Researcher: The target is C.ClaIP, a protein from Bacillales, and the binder is an antibody Fv.

Target sequence: MIIRSMKNDNDVILTQEIKRIEFQKAFGKNIKRLRQQQELTQDRLGYLAELDRSYIGGIERGERNVCLSNIKRIADALKVSVNDLFNFKEATTYEELCTND

Starting design: VH: QVQLQESGPGLVKPSETLSLTCTVSGGSISSGSYSWGWIRQPPGKGLEWIGSIFSSGSTSYNPSLKSRVTISVDTSKNQFSLKMNSMTAADTAVYYCARIIYALSSGRGGTIVATVPYWGQGTLVTVSS VL: QSALTQPPSVSGAPGQRVAISCTGSSASSAMGSSVHWYQQLPRTAPKLLIYGDNKRKSGVPDRFSGSQSGTSASLVITGLQPEDEADYFCQSWDSSLSEAVFGTGTKVTVL

Predicted complex (target, then binder):
């Protein structure tokens, strides 16, 4: 018999959501960095990737859970490998909220 | 720049359902890293966390209120809402909507951090017959 | 319950220093997480002052400072001003209850 941990299910769900958001933000930040290094606007990257400018903006802000096909489109549009899109370290959002706009 | 405004009835009869809406302006409710939540304060007393919702639809509720609370999001109206069933006099309070930031601390095992940087003005809800 | 306990009130003359403690009720799961502080002026919503134990939110005067040690956290106001008369709440996360927990609140009176 395996006795389950007494940890609250809310903590598991919240931790998963926090980790997802942190990953999406780090990914979007790296996409923005790569786009800006090529002096592309979001409109231009969207055109090259056949994705809406607003979708690119959402990715860069960490608001989108990007599917594999769109990840590939973005890599191709930026002329980098898919691995290059994931060459980042995750950062906490904790400091961002405290500098807020 | 972001602003939160509560709306709904100020008076609710015992046993009925409270329904409040929070309208978000100066920012998008779908915007990234934020969670949206409700906190209440009985007159002259302290603050009580009710719960929150992510734009993904994932919710977190105060365990003592969970059985009668529902929080939902309407992204097309840039709003989120609170429904609380079976209201009693003990539920009389000022209700605040809020923008909540969750993070993991860098400590052992990573602990959850919840911070509330923005609050609505609050709306008094009185439960009376 | 597993509330964060604060003194009900503290007072000081203008220019003086006041300190507000925030203490977990047991070997508290809430004190293993960061502590935040909120100011609530009369008839207004709370406002975030200090987050992450000791970091001031933008626009908060540097006479407000926070610290955490062991099972206790503290908010200190130096150079007390009449406009600092308000209720102050600490807040953290209780991992055993999986919820945010607010302190009992402290009324600061400026004499």
């Amino acid at each position: 018999m395996i006795i389950r941990s007494m940890k609250n299910d809310n903590d598991v769900i919240l931790t998963q959501e926090i980790k997802r958001i942190e990953f999406q933000k780090a990914f979007g930040k790296n996409i923005k960095r790569l786009r800006q290094q090529q002096e592309l606007t979001q409109d231009r990257l969207g055109y090259l990737a056949e994705l809406d400018r607003s979708y690119i903006g959402g990715i860069e802000r960490g608001e989108r859970n990007v599917c594999l096909s769109n990840i590939k489109r973005i890599a191709d549009a930026l002329k980098v490998s898919v691995n290059d899109l994931f060459n980042f370290k995750e950062a906490t959002t904790y400091e961002e909220l405290c500098t807020n706009d | 720049q972001v602003q939160l405004q509560e709306s709904g009835p100020g008076l609710v009869k015992p046993s009925e359902t409270l329904s409040l809406t929070c309208t978000v302006s100066g920012g998008s409710i779908s915007s990234g890293s934020y969670s949206w939540g409700w906190i209440r304060q009985p007159p002259g007393k302290g603050l009580e966390w009710i719960g929150s919702i992510f734009s993904s639809g994932s919710t977190s509720y105060n365990p003592s209120l969970k059985s009668r609370v529902t929080i939902s999001v309407d992204t097309s109206k840039n709003q989120f809402s609170l429904k609380m069933n079976s209201m009693t006099a003990a539920d009389t309070a000022v209700y605040y909507c809020a923008r909540i930031i969750y993070a993991l601390s860098s400590g052992r095992g990573g602990t959850i951090v919840a911070t509330v940087p923005y609050w609505g003005q609050g709306t008094l809800v009185t439960v009376s017959s | 319950q597993s509330a964060l306990t604060q003194p009900p009130s503290v007072s000081g003359a203008p220019g003086q220093r006041v300190a507000i403690s925030c203490t977990g009720s047991s070997a508290s799961s809430a004190m293993g997480s960061s502590v935040h502080w909120y100011q609530q002026l009369p008839r207004t919503a709370p406002k975030l002052l200090i987050y992450g134990d000791n970091k001031r939110k933008s626009g908060v005067p540097d006479r407000f400072s926070g610290s955490q040690s062991g099972t206790s956290a503290s908010l200190v106001i130096t150079g007390l001003q009449p406009e600092d008369e308000a209720d102050y709440f600490c807040q953290s996360w209780d991992s055993s209850l999986s919820e945010a927990v607010f302190g009992t609140g402290t009324k600061v009176t400026v004499l």

Where is the site?

Modeller: Mainly along a helical stretch from D9 to K25, with further contacts around E63 and Y94. H: and L: mark the binder's heavy and light chains, each numbered sequentially, and unprefixed residues are the target's. Every structure and change in binding here is computed, not measured.

Researcher: In CDR-H2, H:S56 and H:S58 both hydrogen-bond to E17. Does the H:S56->G + H:S58->A variant hold the target more tightly?

Modeller: Seemingly not; its predicted grip stays similar. Both bonds go, though the alanine still rests against E17, so the hydroxyls look dispensable. The starting design remains the running best.

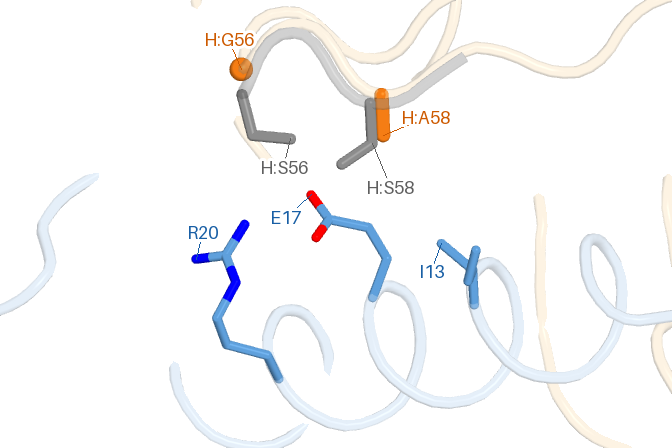
H:S56->G + H:S58->A near I13, E17 and R20, with old side chains gray, new ones orange and target residues blue. Here and below, any dashes link polar atoms that lie close in one sampled model; the text goes by what most predictions agree on, which may be fewer bonds.

Researcher: H:S105 in CDR-H3 makes no steady target contact. Would you expect H:S105->R to help engagement?

Modeller: Yes, it should help, and this becomes the running best. The arginine finds no steady partner either, so contacts don't explain the gain.

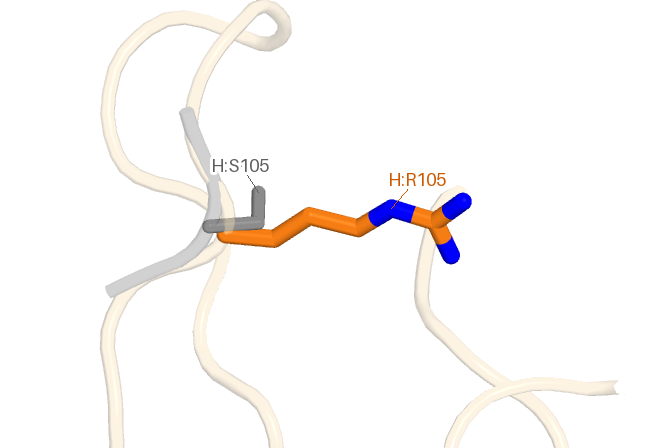
H:S105->R, with no target residue near enough to draw.

Researcher: H:S56 bonds to E17, and H:S60, also in CDR-H2, lies against L14. Characterise the effect of H:S56->T + H:S60->E.

Modeller: Strongly unfavourable: predicted binding suffers badly, and no reliable pose emerges. A charge beside hydrophobic L14 and near acidic D11 may be costly, but the mutations aren't separated.

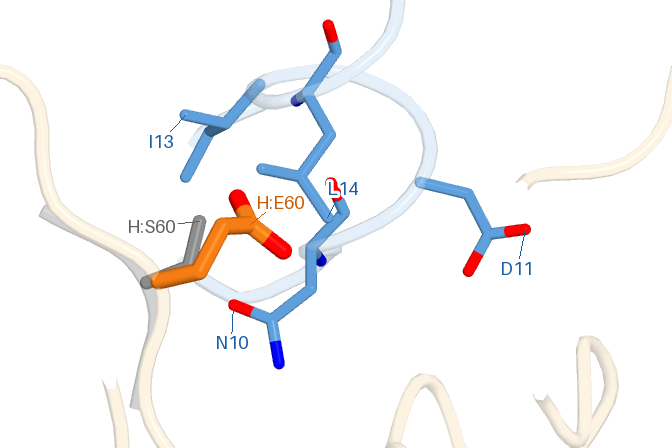
H:S60->E overlaid on the earlier design's pose, near N10, D11, I13 and L14.

Researcher: H:T59 grazes I13, H:V113 contacts Y94, and L:S98 in CDR-L3 hydrogen-bonds to N10 and D11. Does H:T59->V + H:V113->A + L:S98->A tighten the hold?

Modeller: Apparently not; the modelled hold is similar. The heavy-chain contacts persist, and L:A98 keeps the backbone bond to N10 but loses D11. New contacts from H:R105 to Y94 and H:Y118 to N100 may compensate.

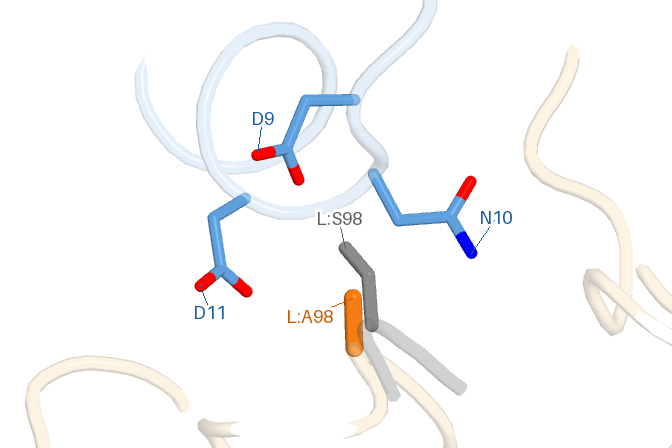
L:S98->A beside D9, N10 and D11.

Researcher: H:Y34 in CDR-H1 brushes L97 and D101, H:S60 meets L14, and L:S95 hydrogen-bonds to D11. Would you expect H:Y34->N + H:S60->V + L:S95->T to help?

Modeller: Yes, it should, and all three carry forward. H:N34 contacts I21, H:V60 sits against N10, I13 and L14, and L:T95 only skims D11. Valine plausibly suits that largely hydrophobic patch, though no single mutation can take the credit.

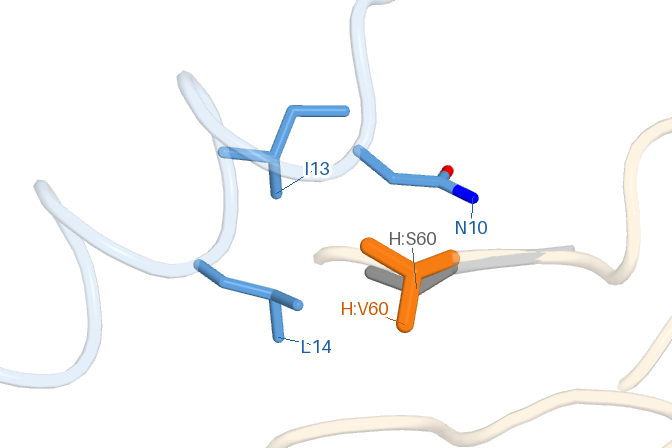
H:S60->V with N10, I13 and L14.

Researcher: H:S56 bonds to E17, H:Y61's backbone to N10, and L:S98 to N10 and D11. Characterise H:S56->W + H:Y61->N + L:S98->K.

Modeller: Neutral: predicted binding is essentially unaltered. The tryptophan bonds to E17 and reaches R20 and I21, the lysine forms a salt bridge with D11, and both backbone bonds to N10 survive. H:R99 loses its salt bridge with D101, perhaps offsetting the additions.

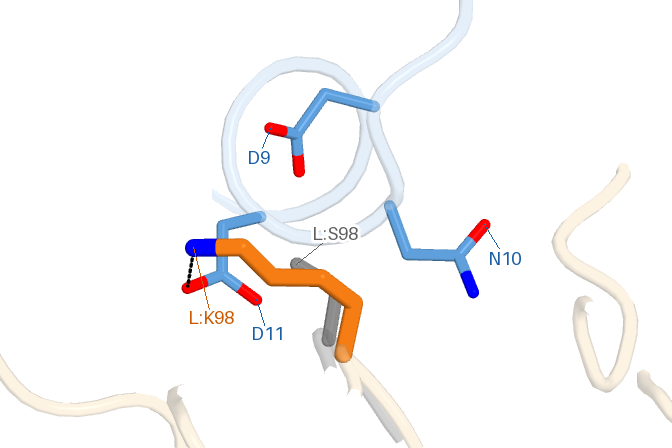
L:S98->K alongside D9, N10 and D11.

Researcher: H:G32 in CDR-H1 lightly touches I21 and E63, and L:S98 has its bonds to N10 and D11. Does H:G32->M + L:S98->G grip more tightly?

Modeller: Seemingly not; the computed grip barely moves. The methionine makes no lasting contact, and the glycine keeps the N10 bond, which needs no side chain.

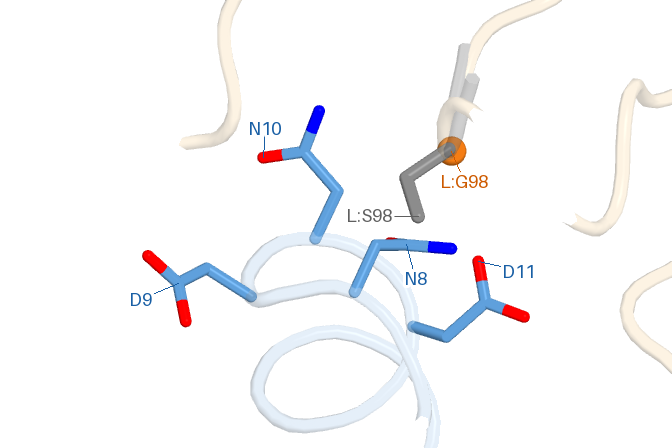
L:S98->G near N8, D9, N10 and D11.

Researcher: H:Y102 in CDR-H3 lies on L14 and I18. Would you expect H:Y102->F to help?

Modeller: No, predicted engagement seems unaffected, although L:W93 loses a bond to D11. Phenylalanine covers the same two residues, suggesting that the ring does the packing and the hydroxyl adds little.

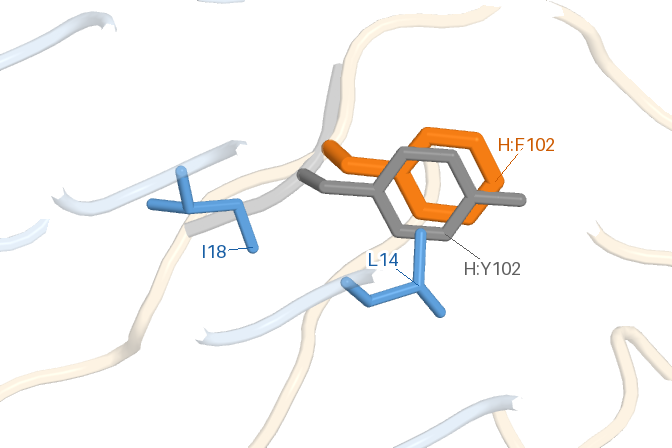
H:Y102->F against L14 and I18.

Researcher: H:V60 contacts N10, I13 and L14. Characterise H:V60->L.

Modeller: Strongly unfavourable: predicted binding falls sharply. Leucine touches the same three residues, but H:I112 and L:W93 lose contacts with D11. The longer side chain probably fits poorly and shifts the neighbouring loops, so being hydrophobic isn't enough here.

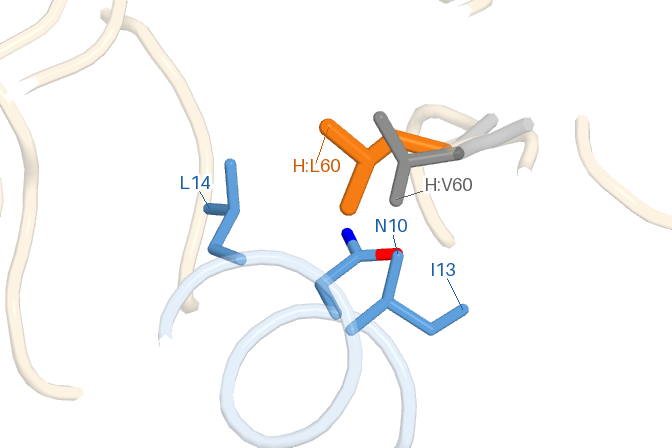
H:V60->L beside N10, I13 and L14.

Researcher: H:S31 in CDR-H1 only grazes E63. Does the H:S31->N variant hold on more tightly?

Modeller: It seems not; the predicted hold stays similar, so the serine stays. Asparagine reaches E63 and hydrogen-bonds to it, but an exposed bond may merely replace one with water.

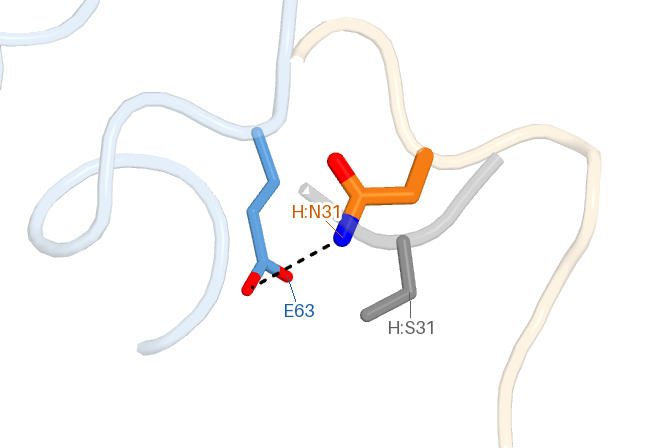
H:S31->N at E63, with the old binder overlaid on the new pose.

Researcher: H:S31 skims E63, and H:G32 skims I21 and E63. Would you expect H:S31->N + H:G32->M to help?

Modeller: Yes, it should help, and the pair joins the running best. H:N31 rests on E63, while H:M32's backbone hydrogen-bonds to R20 and to E63's backbone. Neither mutation helped in its earlier variant, so together they may settle the loop into a better shape.

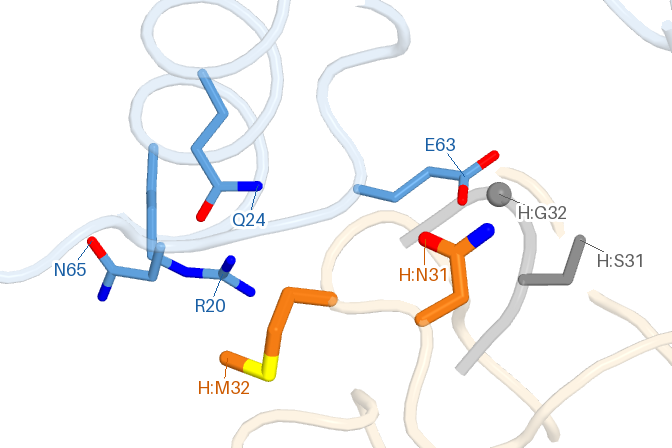
H:S31->N + H:G32->M near R20, Q24, E63 and N65, with the old binder overlaid on the new pose.

Researcher: H:S33 in CDR-H1 contacts I21, and H:Y102 covers L14 and I18. Characterise H:S33->R + H:Y102->F.

Modeller: Unfavourable: modelled binding suffers. The arginine keeps I21 and adds G62 and E63, while the ring's contacts are unchanged. H:Y102->F was neutral earlier, which casts suspicion on the bulky arginine, but the contacts show no clear cause.

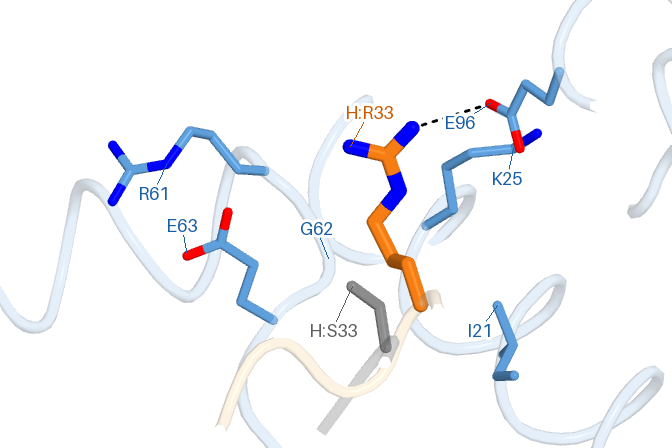
H:S33->R among I21, K25, R61, G62, E63 and E96.

Researcher: Neither H:R105 nor L:H36 in CDR-L1 steadily touches the target. Does H:R105->G + L:H36->V strengthen the grip?

Modeller: Seemingly not; the predicted grip is much the same. Neither replacement makes steady contact, though L:Y51 gains Y94 and L:W93 gains N10 and D11. The arginine's earlier benefit may depend on context, or these gains may mask its loss.

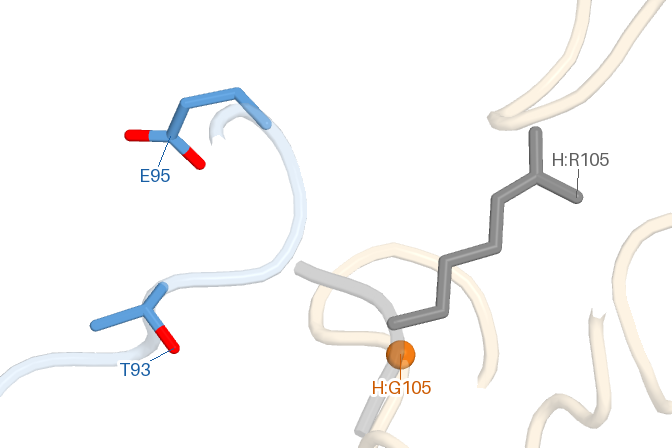
H:R105->G near T93 and E95.

Researcher: H:Y61's backbone bonds to N10, and H:Y118 in CDR-H3 lies against N100 and hydrogen-bonds to it. Would you expect H:Y61->F + H:Y118->S to help?

Modeller: No, it should hinder engagement. H:F61 keeps the backbone bond, but H:S118 no longer reaches the target. Losing N100 is the likelier cause, although neither mutation is tested alone.

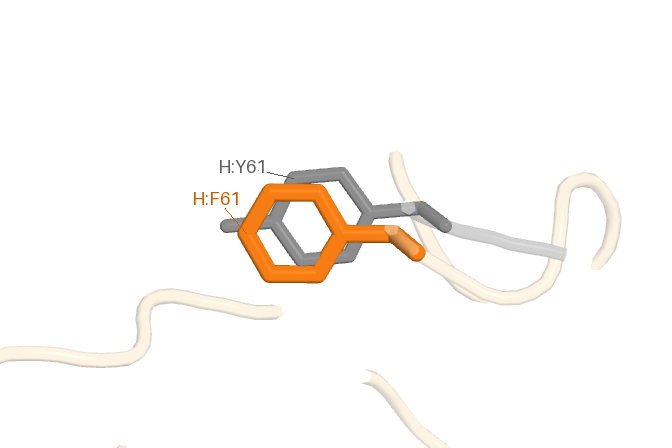
H:Y61->F, with no target residue close enough to show.

Researcher: H:S33 contacts I21, H:N34 now has no steady partner, and L:S98 bonds to N10 and D11. Characterise H:S33->R + H:N34->R + L:S98->G.

Modeller: Neutral: predicted binding hardly changes. H:R33 forms a salt bridge with E96 but sits close to positively charged K25, H:R34 pairs with D101, and L:G98 keeps only N10. Attraction may balance repulsion and crowding, so arginine at H:33 isn't always harmful.

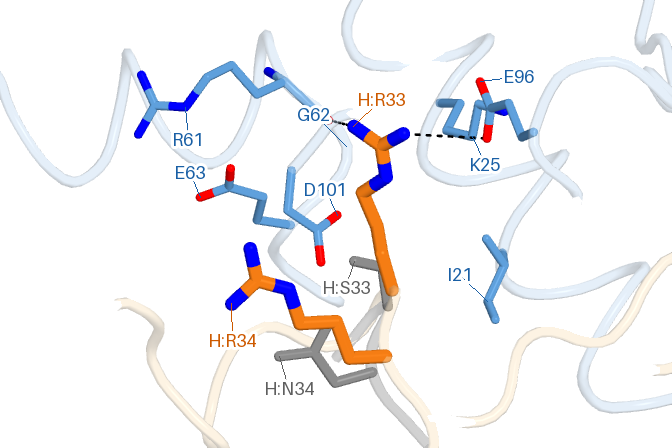
H:S33->R + H:N34->R amid I21, K25, R61, G62, E63, E96 and D101.

Researcher: With L:S98 bonded to N10 and D11, does L:S98->G alone give a tighter hold?

Modeller: Apparently not; the computed hold stays similar. The N10 bond remains and the D11 bond goes, while L:T95's backbone picks up N8 and H:Y118 picks up D101. The serine side chain looks optional.

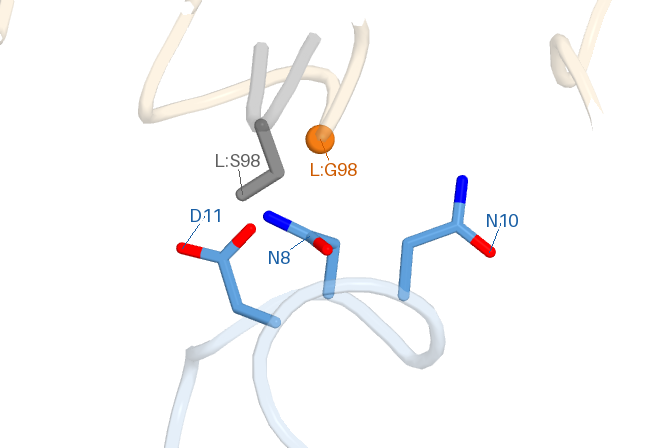
L:S98->G next to N8, N10 and D11.

Researcher: Which design is best overall?

Modeller: The one carrying H:S31->N + H:G32->M + H:Y34->N + H:S60->V + H:S105->R + L:S95->T. It is predicted to bind far better than the start, with a confidently modelled interface.

Final design: VH: QVQLQESGPGLVKPSETLSLTCTVSGGSISNMSNSWGWIRQPPGKGLEWIGSIFSSGSTVYNPSLKSRVTISVDTSKNQFSLKMNSMTAADTAVYYCARIIYALRSGRGGTIVATVPYWGQGTLVTVSS VL: QSALTQPPSVSGAPGQRVAISCTGSSASSAMGSSVHWYQQLPRTAPKLLIYGDNKRKSGVPDRFSGSQSGTSASLVITGLQPEDEADYFCQSWDTSLSEAVFGTGTKVTVL

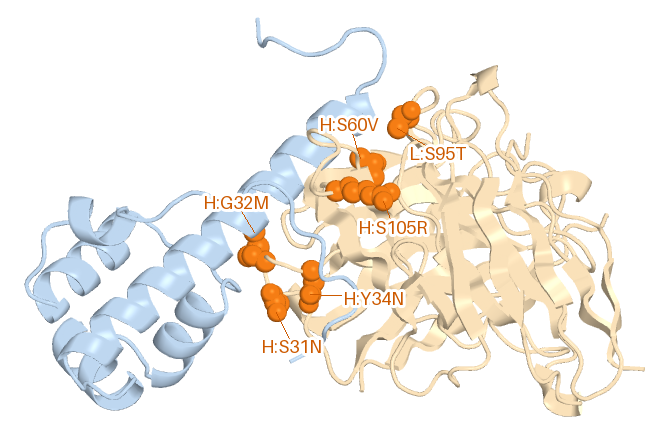
The whole final complex, with the target pale blue, the binder pale orange and side chains that differ from the start as orange spheres.

Researcher: What does this target want from a binder?

Modeller: The predictions favour hydrophobic cover for I13, L14, I18 and I21, supplied by H:F54, H:V60, H:Y102, H:L104, H:I112 and L:W93. Of those positions, only H:60 and H:102 are varied: the first does best with compact valine, and the second accepts either tyrosine or phenylalanine.

Around that core, they favour H:N31 and H:M32 together by E63 and R20, and keeping H:Y118 against N100. The backbone bonds to N10 from H:61 and L:98 survive varied side chains, while side-chain bonds to E17 and D11 seem expendable.

They argue against leucine at H:60 and, less certainly because other mutations come along, against glutamate there, arginine at H:33 without H:R34, and serine at H:118. Extra contacts or salt bridges are no guarantee of better predicted binding.